# Mutating a nanobody against a Holliday junction resolvase

The site on this Holliday junction resolvase poses a mixed chemical problem. Lysine and arginine sit beside exposed valine, methionine and leucine on a helical surface, so a binder has to accommodate positive charge while covering the nonpolar patches next to it.

Target sequence: MRFKFDIEPVEQARPRATRFGKSIRIYDPKKVTVFKRQLGMLARQQMLDRGLEPFDGPLEVCMEFHRPVQTSISKKERARRLSGVHRPTVKPDLSNYIKALEDGLNGIIWKDDNLIVSLQAEKFYSERPYLVVEVNEP

Starting nanobody: QVQLVETGGGLVQAGGSLRLSCATSGFTSEILTSGWYRQAPGKERELVASIFIYGYIYYADSVKGRFTISRDNAKNTISLEMNSLKPDDTAVYYCNIFLDDDSLKDNWGQGTQVTVSS

Residues are numbered sequentially along each chain, not by an antibody scheme. All structures and binding changes here come from computation, and none has been measured at the bench. Each variant is compared with the parent sequence, meaning the best design up to that point.

At the start, the nanobody's CDR1 lies by target Lys30 and Val34, CDR2 runs along the helix from Lys31 to Gln45, and CDR3 gathers mainly around Arg37.

## Glu30Leu

Glu30Leu is predicted to bind far more weakly. In the parent, this CDR1 glutamate forms a salt bridge with target Lys30, while the variant has no reliable docked structure. Leucine cannot pair with a charge, so losing the bridge is the likely cost.

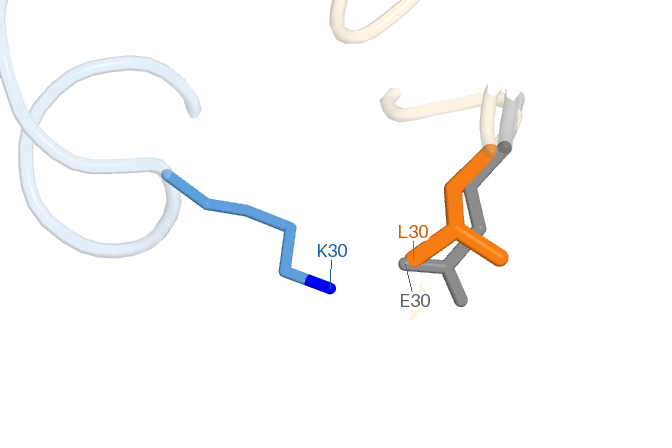
Glu30Leu overlaid on the parent pose near target Lys30, with the old side chain gray, the new one orange and target residues blue. The close-ups each come from a single predicted structure, whose polar contacts are dashed; the description keeps to bonds found in a majority of the models.

## Ile53Leu

With Ile53Leu, predicted binding is essentially unchanged. The CDR2 isoleucine rests against target Val34, and leucine keeps that contact while also reaching Lys30. Elsewhere, binder Asp102 meets target Phe20. These equally sized hydrophobic residues appear interchangeable here, and the parent keeps isoleucine.

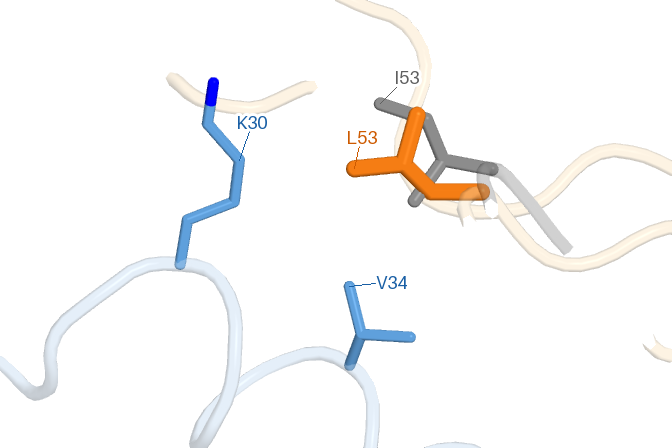
Ile53Leu beside target Lys30 and Val34.

## Leu32Tyr

Leu32Tyr is expected to be a much weaker binder. The parent's CDR1 leucine nestles against target Lys30 and Val34, but the tyrosine variant cannot be placed with confidence. A rigid ring with a polar tip may be too bulky for this space.

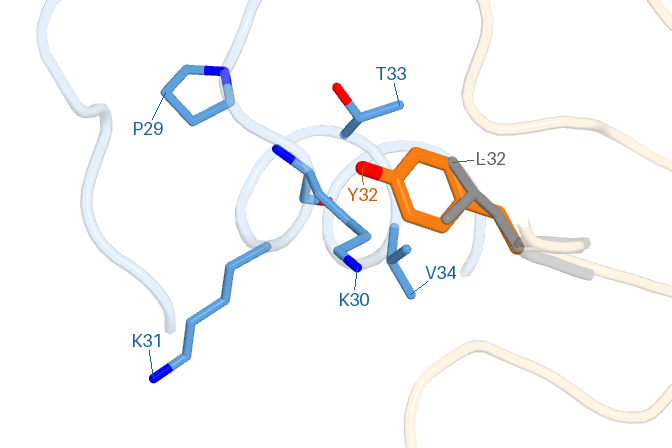
Leu32Tyr overlaid on the parent pose, among target Pro29, Lys30, Lys31, Thr33 and Val34.

## Tyr56Leu

The Tyr56Leu variant is predicted to bind much more weakly. Tyr56 in CDR2 lies against target Ile7 and Gln38, and no dependable binding mode emerges without it. Leucine is still hydrophobic, which suggests that the ring's reach or flat face matters.

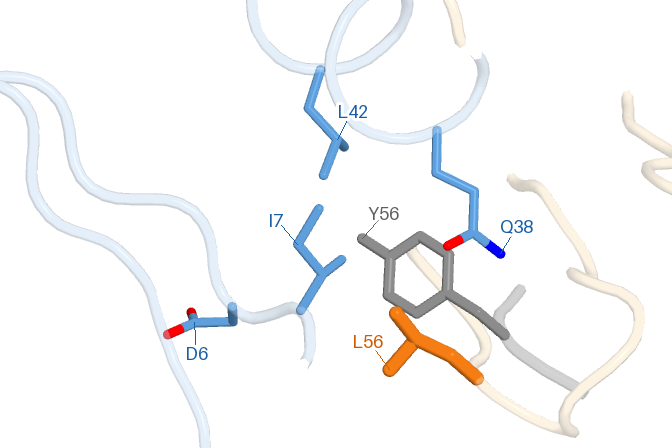
Tyr56Leu near target Asp6, Ile7, Gln38 and Leu42.

## Asp106Thr

Asp106Thr also gives far weaker predicted binding. The CDR3 aspartate forms a salt bridge with target Arg37, and the variant's position on the target is uncertain. Neutral threonine cannot offset the arginine's charge, which this parent may depend on, and its branching could also disturb the loop.

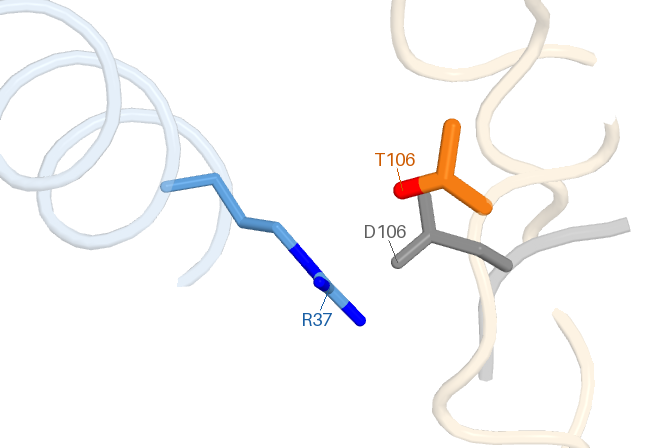
Asp106Thr beside target Arg37.

## Glu30Lys

Glu30Lys is expected to bind far more weakly. The CDR1 salt bridge to target Lys30 gives way to a pairing of like charges, and no credible complex is obtained. Since neutral leucine also fares badly, the missing acid may be explanation enough, even without repulsion.

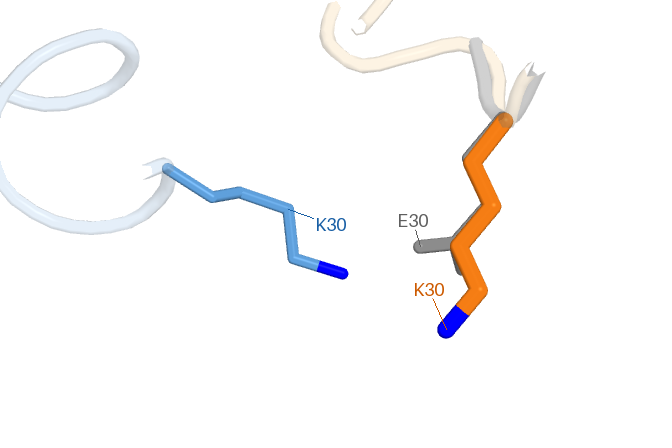
Glu30Lys overlaid on the parent pose next to target Lys30.

## Phe52Lys

A much weaker binder is predicted for Phe52Lys. The CDR2 phenylalanine sits against target Gln38 and Met41, whereas the lysine variant finds no well-defined placement. It probably misses the broad nonpolar ring, and it also brings positive charge close to target Arg37.

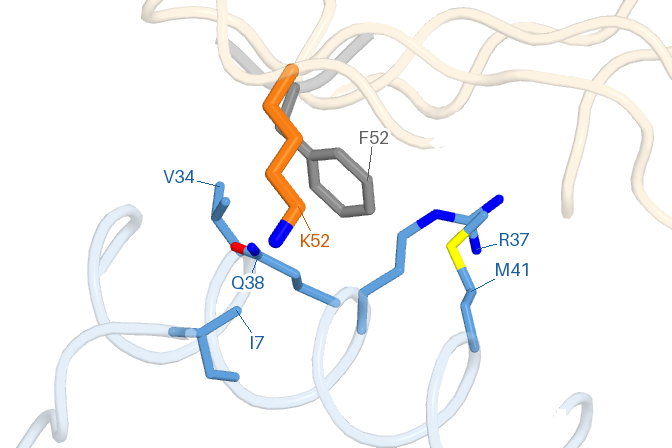
Phe52Lys overlaid on the parent pose, with target Ile7, Val34, Arg37, Gln38 and Met41.

## Leu32Val

Leu32Val is predicted to bind far more weakly, and its docking is unresolved. Valine is shorter than the CDR1 leucine and may not reach target Lys30 and Val34 as well. With both a larger and a smaller residue disfavored, the position seems to need a close fit in shape.

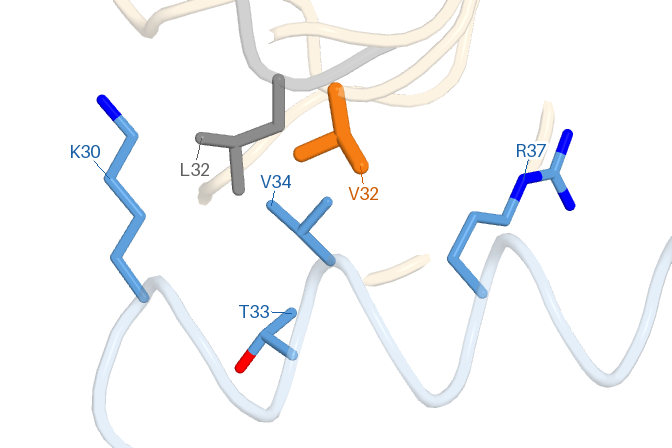
Leu32Val among target Lys30, Thr33, Val34 and Arg37.

## Tyr58Glu

For Tyr58Glu, expected binding is much weaker. This tyrosine at the end of CDR2 covers target Leu42 and Gln45, and the variant yields no trustworthy pose. A carboxylate is presumably a poor substitute for an aromatic ring over leucine, even on a target rich in positive charge.

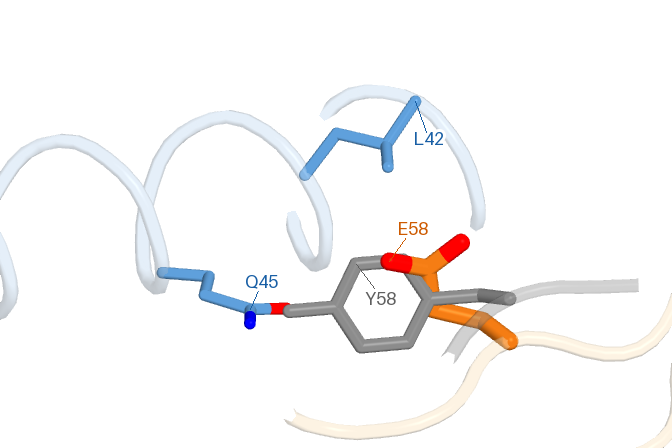
Tyr58Glu near target Leu42 and Gln45.

## Phe98Met

Phe98Met is expected to be a far weaker binder. The CDR3 ring lies against target Arg37, an arrangement that can allow a cation–π interaction. Methionine keeps the nonpolar character but has no aromatic face, which may be why no convincing complex forms in the prediction.

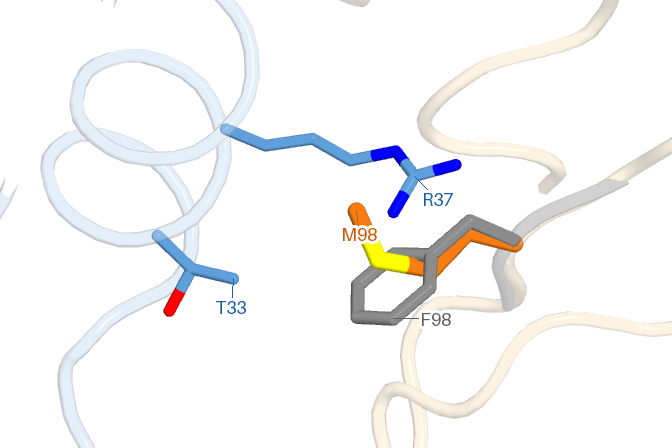
Phe98Met overlaid on the parent pose by target Thr33 and Arg37.

## Leu104Pro

Leu104Pro is predicted to bind more tightly. Neither residue at this CDR3 position makes a lasting contact with the target, but the neighbors change. Binder Asp102 now leans on target Tyr27, and binder Ser103 forms a hydrogen bond with target Arg25, while binder Tyr54 loses touch with target Lys31.

Proline restricts the backbone, so it may hold the loop in a shape that faces the target's strands. This variant becomes the parent sequence.

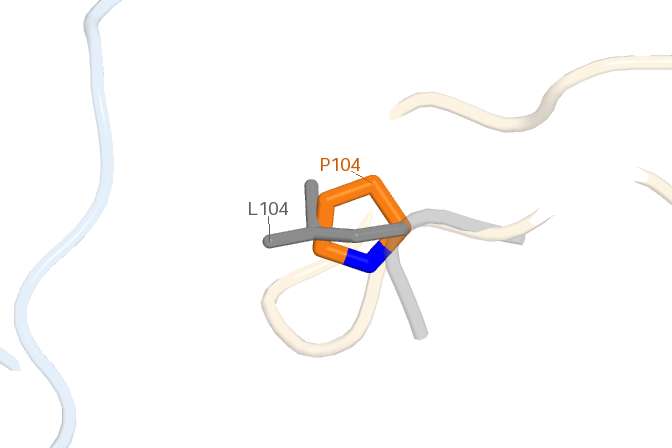
Leu104Pro, with no target residue close enough to be drawn.

## Ile53Met

Ile53Met is predicted to bind more weakly than the new parent. The CDR2 isoleucine now only grazes target Lys30 and Val34, and methionine settles against Lys30. Binder Phe52 and Tyr54 gain contacts with target Val34 and Lys31 respectively, but binder Asp102 leaves target Tyr27.

These changes do not clearly explain the decline. Since leucine was tolerated earlier, a branched side chain may suit the position better than a long, flexible one. Isoleucine stays.

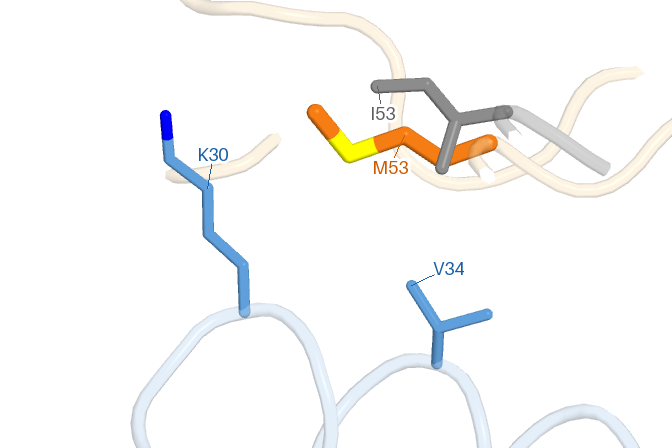
Ile53Met beside target Lys30 and Val34.

## Ser103Trp

Ser103Trp is expected to be a stronger binder. The CDR3 serine's hydrogen bond to target Arg25 is replaced by an indole ring lying across Thr18, Arg25 and Tyr27. A broad aromatic surface plausibly suits these strands, where it can meet both an arginine and another ring.

The rest of the interface adjusts. Binder Ser50, Phe52 and Phe98 gain contacts with target Met41, Arg37 and Thr33 respectively. Binder Thr33 stops packing against target Arg37, and binder Asp102 separates from target Tyr27. The salt bridge from binder Asp106 to target Arg37 also disappears, so it seems dispensable in this setting. The variant, carrying Leu104Pro + Ser103Trp, becomes the parent sequence.

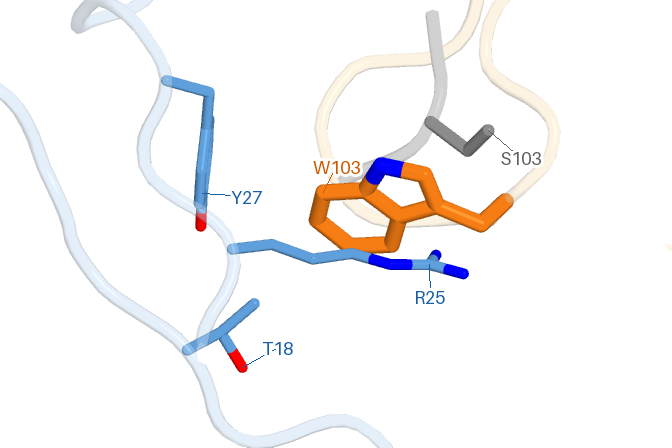
Ser103Trp with target Thr18, Arg25 and Tyr27.

## Phe98Ser

Phe98Ser gives much weaker predicted binding. In this parent the CDR3 ring touches both target Thr33 and Arg37, and the serine variant has no secure placement. A small polar side chain probably leaves that surface uncovered and, like methionine, offers the arginine no ring.

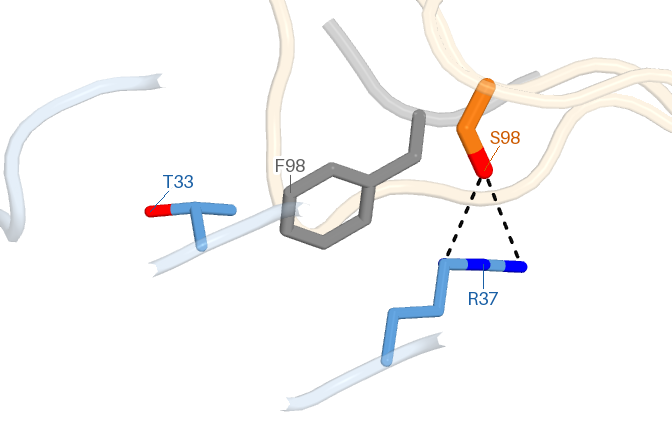
Phe98Ser near target Thr33 and Arg37.

## Phe98Asp

Phe98Asp is predicted to bind far more weakly. The nanobody shifts, and instead of a ring on target Thr33 and Arg37, it presents an aspartate that touches Lys30 and Val34 and forms salt bridges with Lys30 and Arg37. Binder Leu32 and Ile53 now reach target Lys31, and binder Phe52 reaches target Leu42.

CDR1, however, loses the Glu30 salt bridge to target Lys30, the Leu32 contact with target Thr33, and the hydrogen bond from its own Thr33 to target Arg37. The new charge pairs apparently cannot make up for the lost ring and the displaced contacts.

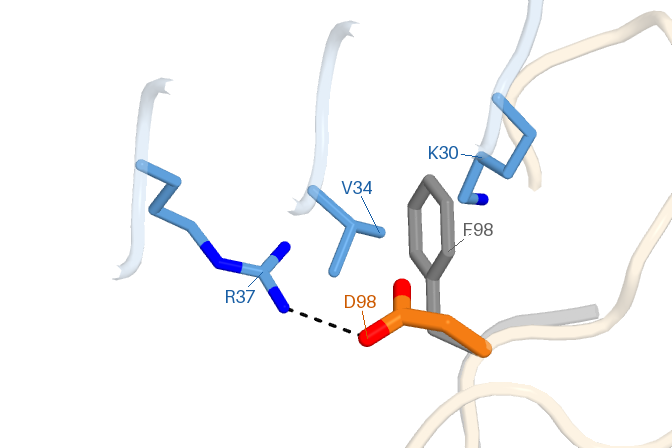
Phe98Asp with the parent binder overlaid on the new pose, beside target Lys30, Val34 and Arg37.

## Tyr58Lys

The Tyr58Lys variant is expected to be a much weaker binder. The CDR2 tyrosine now spans target Met41, Leu42 and Gln45 and forms a hydrogen bond with Gln45. With lysine, the binding mode is uncertain. Both charges fare badly here, pointing to loss of the tyrosine as the shared cause.

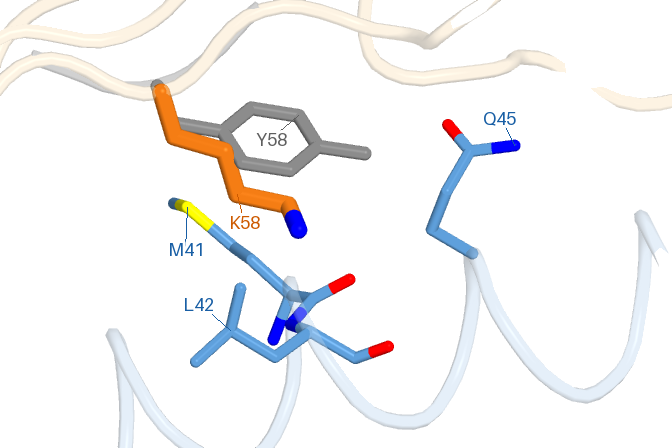
Tyr58Lys overlaid on the parent pose by target Met41, Leu42 and Gln45.

## Phe52Leu

Predicted binding is far weaker with Phe52Leu. The parent's CDR2 ring stretches across target Val34, Arg37, Gln38 and Met41, while the leucine variant cannot be docked reliably. No charge is introduced this time, so ring size and shape seem to matter beyond hydrophobicity.

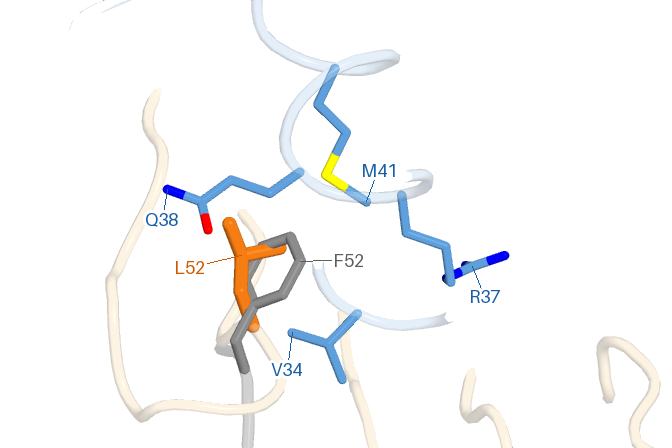
Phe52Leu overlaid on the parent pose among target Val34, Arg37, Gln38 and Met41.

## Phe52Ile

Phe52Ile is predicted to bind much more weakly. Of the target surface that phenylalanine covers, isoleucine retains only Gln38. Binder Asn96 gains a hydrogen bond to target Arg37, but CDR2 loosens: Tyr54 leaves target Val34, Tyr56 leaves target Gln38, and Tyr58 loses its hydrogen bond to target Gln45. Together with the lysine and leucine variants, this suggests that the ring helps seat the whole loop.

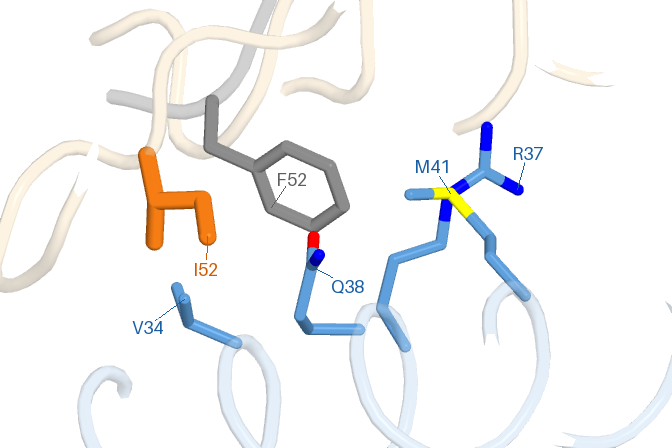
Phe52Ile among target Val34, Arg37, Gln38 and Met41.

## The resulting design

The best design carries Ser103Trp + Leu104Pro and is predicted to bind far more tightly than the starting nanobody, although confidence in its modelled interface is only moderate.

Final sequence: QVQLVETGGGLVQAGGSLRLSCATSGFTSEILTSGWYRQAPGKERELVASIFIYGYIYYADSVKGRFTISRDNAKNTISLEMNSLKPDDTAVYYCNIFLDDDWPKDNWGQGTQVTVSS

Its CDR3 engages the target's strands beyond Trp103 as well. Binder Asp100 and Asp101 form salt bridges with target Arg16, and target Tyr27 makes a hydrogen bond with binder Asp101 and touches binder Lys105. Framework Asp61 remains near the like-charged target Asp49, a pairing that no variant tests.

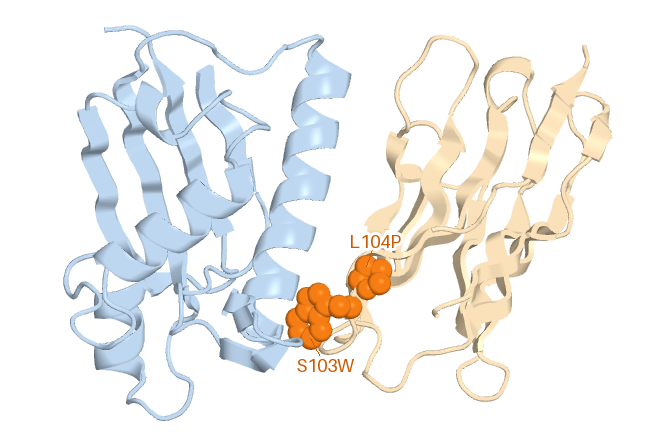
The whole final complex, with the target pale blue, the binder pale orange and the side chains that differ from the start as orange spheres.

## What this target wants from a binder

The predictions favor aromatic side chains along the target helix: binder Phe52 over Val34, Arg37, Gln38 and Met41, Tyr56 by Gln38, Tyr58 over Met41, Leu42 and Gln45, and Phe98 against Thr33 and Arg37. Around target Lys30 and Val34, they favor an acid at binder position 30 and leucine at 32, while position 53 accepts isoleucine or leucine.

In CDR3, they favor tryptophan at 103 against target Thr18, Arg25 and Tyr27, with proline at 104 probably shaping the loop. Binder Asp106 is worth keeping, since threonine is strongly disfavored in the starting design, although its salt bridge is absent from the final model.

The changes to avoid are replacing the helix-facing rings with aliphatic, small or charged residues, removing the acid at 30, resizing Leu32 and placing methionine at 53. Despite the target's positive charge, the predictions do not favor trading a well-seated ring for an acid.